Lessons from mutating an antibody Fv against a SnoaL-like protein

The target was a bacterial SnoaL-like domain-containing protein, possibly a single domain of it: MPRVTRERLQEFEDFLASYNKCWYEKDLSELRKIHANDGDIIYFDNHKDCDSFDIDDHLKKVKHFFETGNIVNLLYENMIVYENNNSACIIVTLRYSDKPKPGVRSTYYLEKEEMSWRIRHIHYSFDPNED

The starting binder was an antibody Fv: VH: EVQLVESGGGLVQPGGSLRLSCAASGFTISGYLMHWVRQAPGKGLEWVAYIDTNTDRTSYADSVKGRFTISADTSKNTAYLQMNSLRAEDTAVYYCARFLSWFANALGYWGQGTLVTVSS VL: DIQMTQSPSSLSASVGDRVTITCRASQSISSRLAWYQQKPGKAPKLLIYSADILRSGVPSRFSGSRSGTDFTLTISSLQPEDFATYYCQQGDSAPLTFGQGTKVEIK

Predicted structure:
């Protein structure tokens, strides 16, 4: 999969901005639509016990978080994207605005469905080189 | 600067054919959804078709299915609309357009339009 | 197919007026709604995407909002250059569909 150009990066920056907007607005319907239609997704979280292995399980956890947690602005740095005809892999450092270190090494695996990119897999891990 | 320039419009008799072209500059059409949208004189906007330029996957409005074919030639950075079996109700200005992005699903870039008149 | 019911079909207003245009989707489209401005003889111009995101370069007097399947375009203080026809468009699924349009005219 070739690395995309700087021009093409805007597509994926906009994708992540849209994903963030779902969280800020607590929009469960858009959050579902931004994931694979068949609901077969894998989500490896950076926090303990937050992994999900299908969209319904993921959205139950998200709904609970919307009721009990604080939504924090997410900052994205150093984005690199590999893209082929039907899929893309976004690689980025994610930072919480209220606690920017350690950064979260983040991978978003996307597939094309109809008119949109859809999330198939997310992997988050804290950067072991930051305290 | 992103630009889309349509060509190929004109006067044609019912049952005739035309091929519209949309030449893109300022970006490479590979990886984008390219659309055609039309507007009959004094009327609103009607979406016609899109193509995914990497996979050649297409979608059409019911009003044109089986008569119109959208295609792209990435080596020429150009999208096309082949219009066959034209009818009077196909009379419109035809716009080429591109989504702002694959998630916004909003037409951020438009050409100037090319007029197709279907009349005896 | 998703129908977009736009209202009003036309309105008359004076410079400085607050103008509100609405669109209703026939089913959920989440936030996948765009607003366009079109002047005679010109291509449409994207104003707002994703229901409430203002496109770069569009004046801040334009804003969008969503309540369920009801969407609103607001012009807070109408300017002479804002007399045009406005369209909403759903981008949730093909076929893409537009509202019927709202012509904003000088009173």

The site combined helical residues, including E11, D14, F15, K21, E30 and K33, with N85 and the strand and loop stretch from K112 to R118. Binder residues are marked HC (heavy chain) or LC (light chain) and numbered sequentially along each chain; unmarked residues are the target's. At the start, HC L33, Y50, F99 and W102 and LC L96 surrounded M115, while the light chain made mostly polar contacts nearby.

All structures and binding outcomes here were predicted by computer, and none was measured. Each mutant was compared with the template, meaning the best design up to that point.

1. HC L33->V shortened a CDR-H1 side chain that rested against M115. Placed in the template, it seemed strongly unfavorable to predicted binding. The mutant could not be positioned reliably on the target. Valine branches closer to the backbone and may have lacked the reach and shape to cradle the methionine.

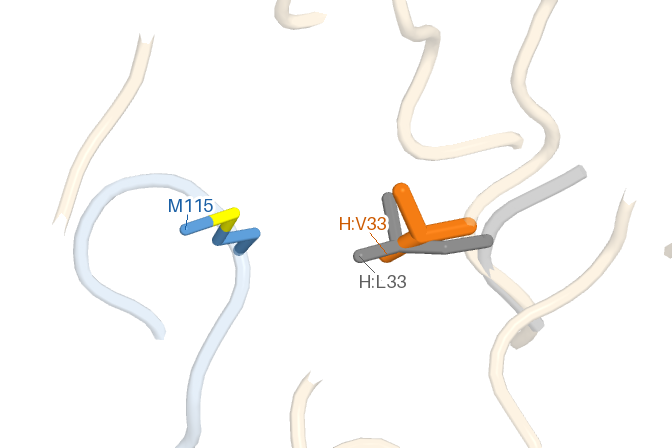
HC L33->V is shown beside M115, with the old side chain gray, the new one orange and target residues blue. Each close-up shows one of several predicted models, with close polar atoms joined by dashes; the text follows the consensus of the predictions, so the two can differ.

2. LC G91->F added a ring in CDR-L3, where glycine only grazed M115. With it applied, binding was expected to be greatly reduced. The ring hardly met M115 either. HC N105 gained a hydrogen bond to the M115 backbone, but HC G31, F99 and F103 lost contacts with R8, M115 and S18, respectively. The bulk probably displaced neighboring loops.

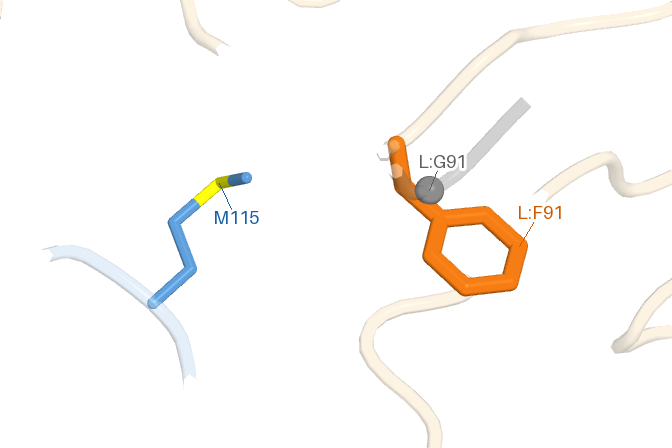
LC G91->F is shown with target M115.

3. The binder was changed by HC G26->A/HC D52->P/LC R32->L. HC G26 had skimmed E7, HC D52 had a salt bridge with K112, and LC R32 paired with E30 and hydrogen-bonded to S116. What followed was severe predicted impairment. No dependable binding arrangement emerged. Removing the charged partners of K112 and E30 was a plausible cause, though the mutations could not be judged separately.

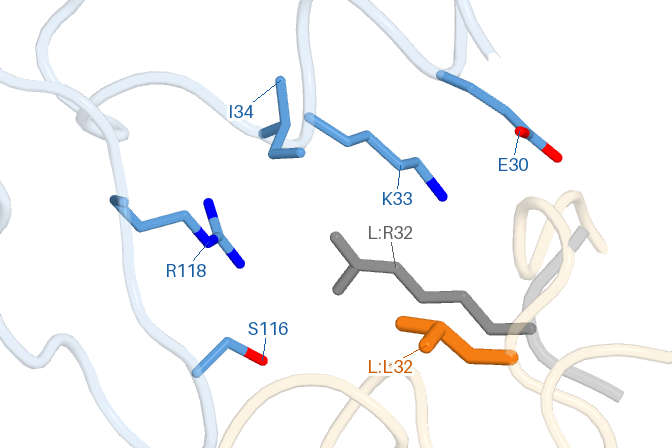
LC R32->L is shown among target E30, K33, I34, S116 and R118.

4. HC D56->G removed a CDR-H2 side chain with no lasting target contact. With it, modelled affinity stayed about where it was. Glycine made no lasting contact either, and LC D92 stopped packing against K33. The aspartate apparently contributed little, and the template was kept.

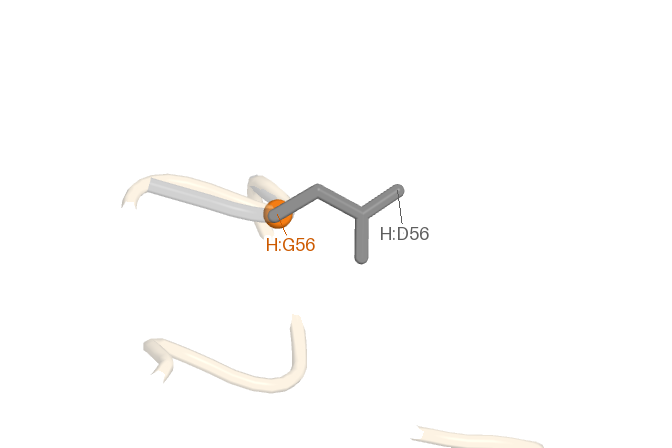
HC D56->G is shown with no target residue near enough to draw.

5. LC I53->T altered a CDR-L2 residue that lay against K21. In the template, this appeared favorable to predicted binding. Threonine hydrogen-bonded to K21, suggesting that a hydroxyl suited the lysine's charged tip better than hydrocarbon alone. This mutant became the template.

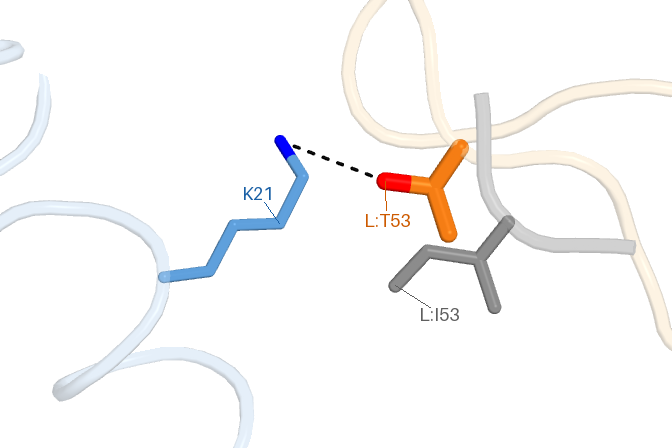
LC I53->T is shown beside target K21.

6. HC G31->R/HC F99->L/LC D92->E changed residues that had provided a backbone hydrogen bond to R8, packing on M115 and a salt bridge with K33, respectively. With these applied, computed binding was sharply reduced. The placement of the Fv became uncertain. Arginine near R8 or a poorer fit around M115 might have been responsible, but neither was tested alone.

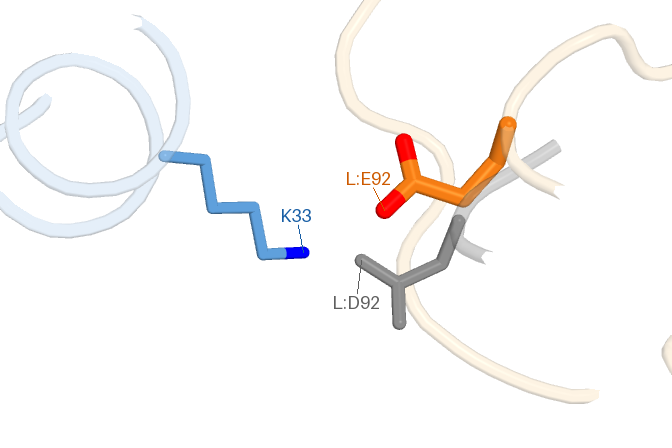
LC D92->E is shown beside target K33.

7. The binder was changed by HC L33->R, replacing the leucine against M115 with a long, charged side chain. The predicted consequence was heavy impairment. No trustworthy complex was obtained. Since valine had also fared badly, this position probably needed both leucine's shape and its nonpolar character.

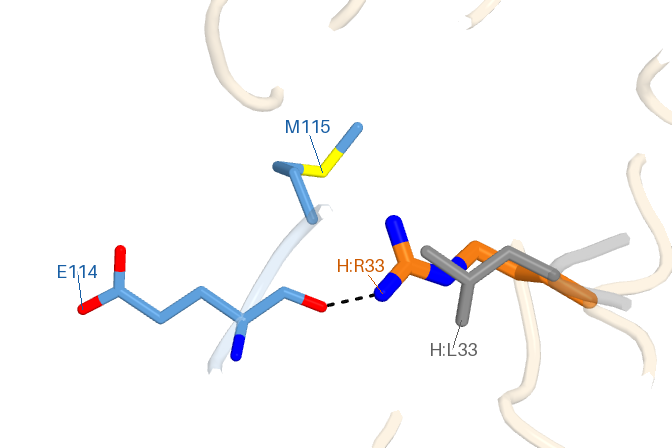
HC L33->R is shown near target E114 and M115.

8. HC S101->R enlarged a CDR-H3 residue that only brushed E11. With it, predicted affinity fell steeply. Arginine packed against D14 and formed a salt bridge with it, while HC T55 lost its packing on N85. These contacts did not explain so large a drop; perhaps the long side chain strained the loop.

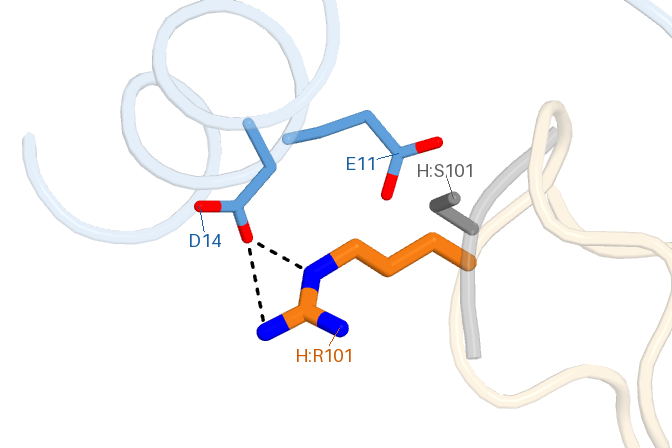
HC S101->R is shown with target E11 and D14.

9. LC R32->K kept the charge of a residue that packed and paired with E30 and hydrogen-bonded to S116 and the K33 backbone, while lying near the like-charged R118. In the template, it seemed unfavorable to modelled binding. Lysine held no stable contact, and hydrogen bonds from LC S31 to D27 and LC R66 to S29 disappeared. Arginine's broad guanidinium group could probably bridge partners that a single amine could not.

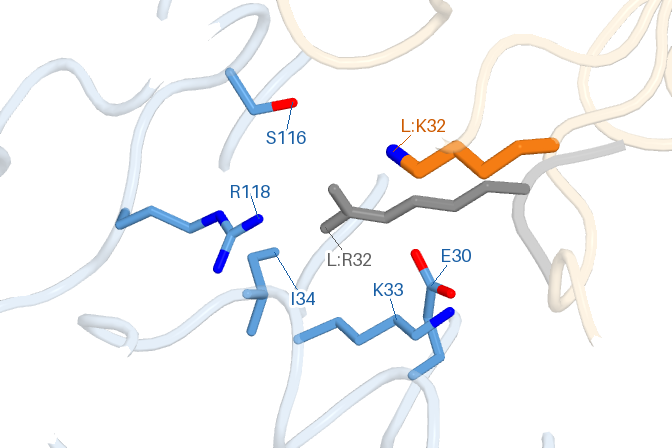
LC R32->K is shown among target E30, K33, I34, S116 and R118.

10. HC T55->L/LC S30->E/LC D52->A came next. HC T55 had rested on N85, LC S30 on S29 and E30, and LC D52 had a salt bridge with K21 while lying near E25. With these applied, binding was expected to be much reduced. Leucine reached N86 as well, but alanine lost touch with the target, and the new glutamate sat close to the acidic D27 and E30. LC S31 and R32 also lost contacts. Repulsion and the missing salt bridge may both have contributed.

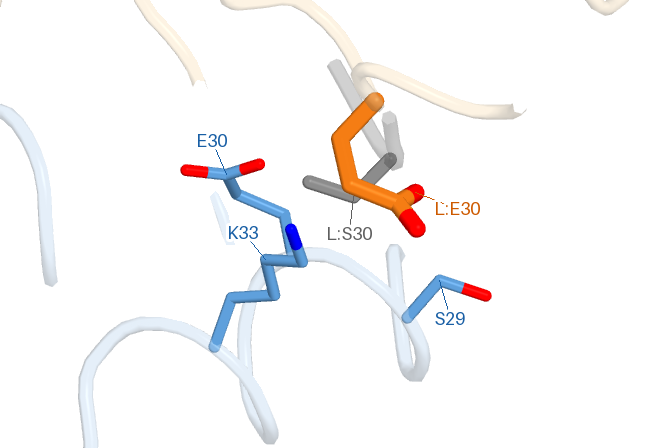
LC S30->E is shown with target S29, E30 and K33.

11. The binder was changed by HC S101->G, removing the side chain that brushed E11. What followed was enhanced predicted binding. Glycine still only grazed E11, but LC S30 gained hydrogen bonds to S29 and the E30 backbone. Together with the arginine mutant, this suggested that a small, flexible residue let the Fv settle better. The mutation joined LC I53->T in the template.

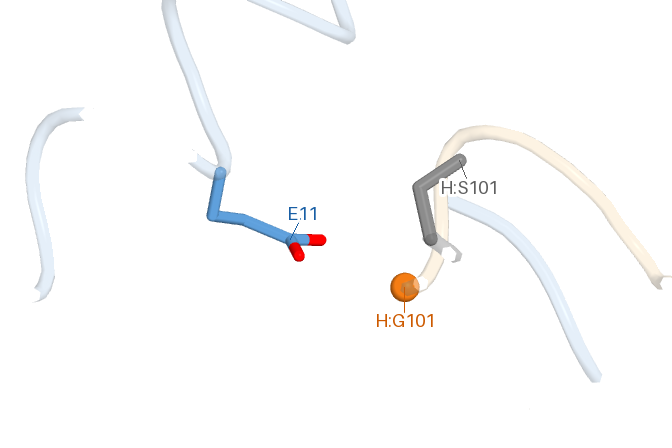
HC S101->G is shown beside target E11.

12. HC Y32->M/HC F103->V/LC S50->T altered residues that had skimmed R8 and E11, packed against E11, D14 and F15, and hydrogen-bonded through the backbone to K21, respectively. With them, computed affinity dropped a long way. Valine retained only D14 and F15, while methionine and threonine made no persistent contact. Despite some new packing elsewhere, HC D52 lost K112 and HC F99 lost M115. The smaller side chain at HC 103 may have loosened the fit, but its share was unknown.

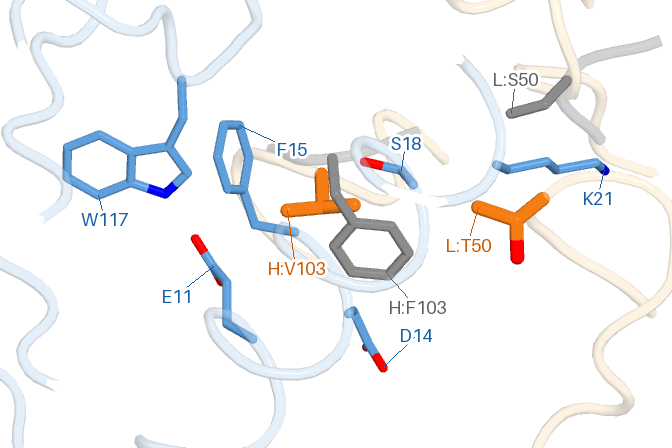
HC F103->V/LC S50->T is shown with target E11, D14, F15, S18, K21 and W117.

13. HC G26->S/HC T55->I/HC G101->P replaced the glycines grazing E7 and E11 and the threonine against N85. In the template, the combination seemed highly unfavorable to predicted binding. How the mutant would sit was left unresolved. Proline may have stiffened CDR-H3, although the other mutations could also have been responsible.

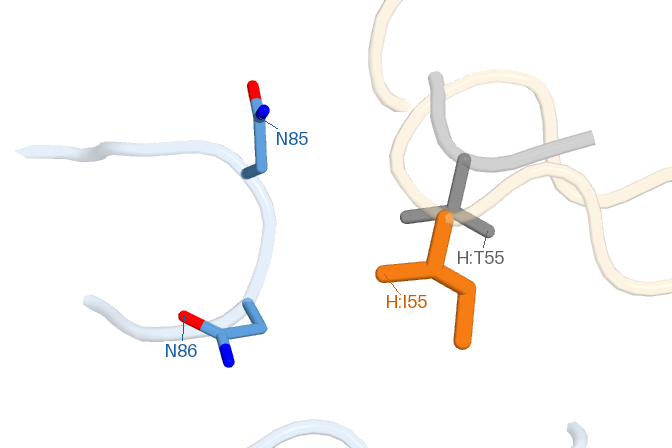
HC T55->I is shown with target N85 and N86.

14. HC N54->D/HC W102->F/LC D52->N changed the asparagine against N85, the tryptophan packed among E11, K112 and M115 to W117, and the aspartate between K21 and E25. With these applied, predicted binding was enhanced. HC D54 gained a salt bridge with K112 and a backbone hydrogen bond to N85, despite lying near E83. HC F102 kept the backbone hydrogen bonds and all the packing except that on E11. LC N52 hydrogen-bonded to both K21 and E25, plausibly relieving repulsion, while LC S30 traded hydrogen bonds for packing. No mutation could be credited alone, and all were carried forward.

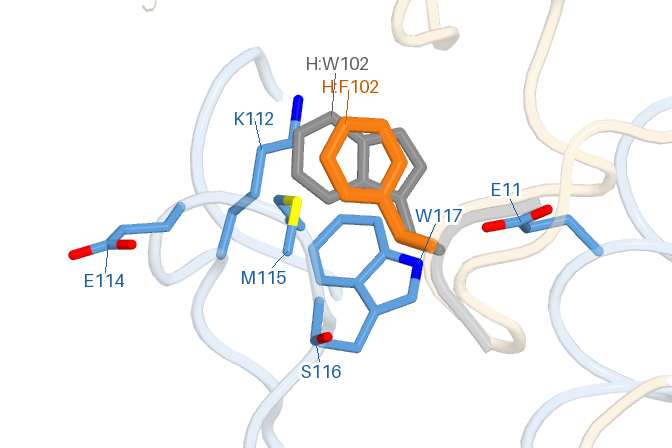
HC W102->F is shown among target E11, K112, E114, M115, S116 and W117.

The best design carried HC N54->D/HC S101->G/HC W102->F/LC D52->N/LC I53->T. It had a confidently modelled interface and was predicted to bind far better than the start: VH: EVQLVESGGGLVQPGGSLRLSCAASGFTISGYLMHWVRQAPGKGLEWVAYIDTDTDRTSYADSVKGRFTISADTSKNTAYLQMNSLRAEDTAVYYCARFLGFFANALGYWGQGTLVTVSS VL: DIQMTQSPSSLSASVGDRVTITCRASQSISSRLAWYQQKPGKAPKLLIYSANTLRSGVPSRFSGSRSGTDFTLTISSLQPEDFATYYCQQGDSAPLTFGQGTKVEIK

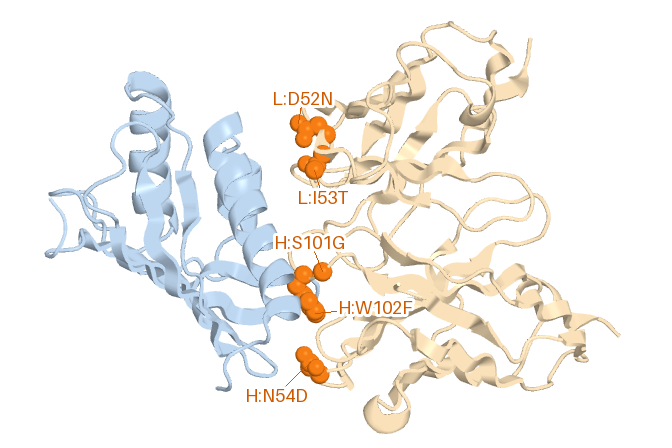
The whole final complex is shown with the target pale blue, the binder pale orange and the changed side chains as orange spheres.

For this target, the predictions favored a nonpolar cradle around M115, with leucine at HC 33, aromatics at HC 50, 99 and 102, and leucine at LC 96. They favored glycine at HC 101 and arginine at LC 32, facing E30 and S116. The best design also placed HC F103 against the helix at F15, and aspartates at HC 52 and 54 against K112 and at LC 92 against K33. Neutral polar side chains at LC 52 and 53 appeared to suit the K21 region, although the threonine's hydrogen bond did not persist in the final model. The predictions argued against bulk at LC 91 or HC 101 and against valine or arginine at HC 33. More tentatively, since the evidence came from combined mutations, they discouraged an acid at LC 30 and proline at HC 52 or 101.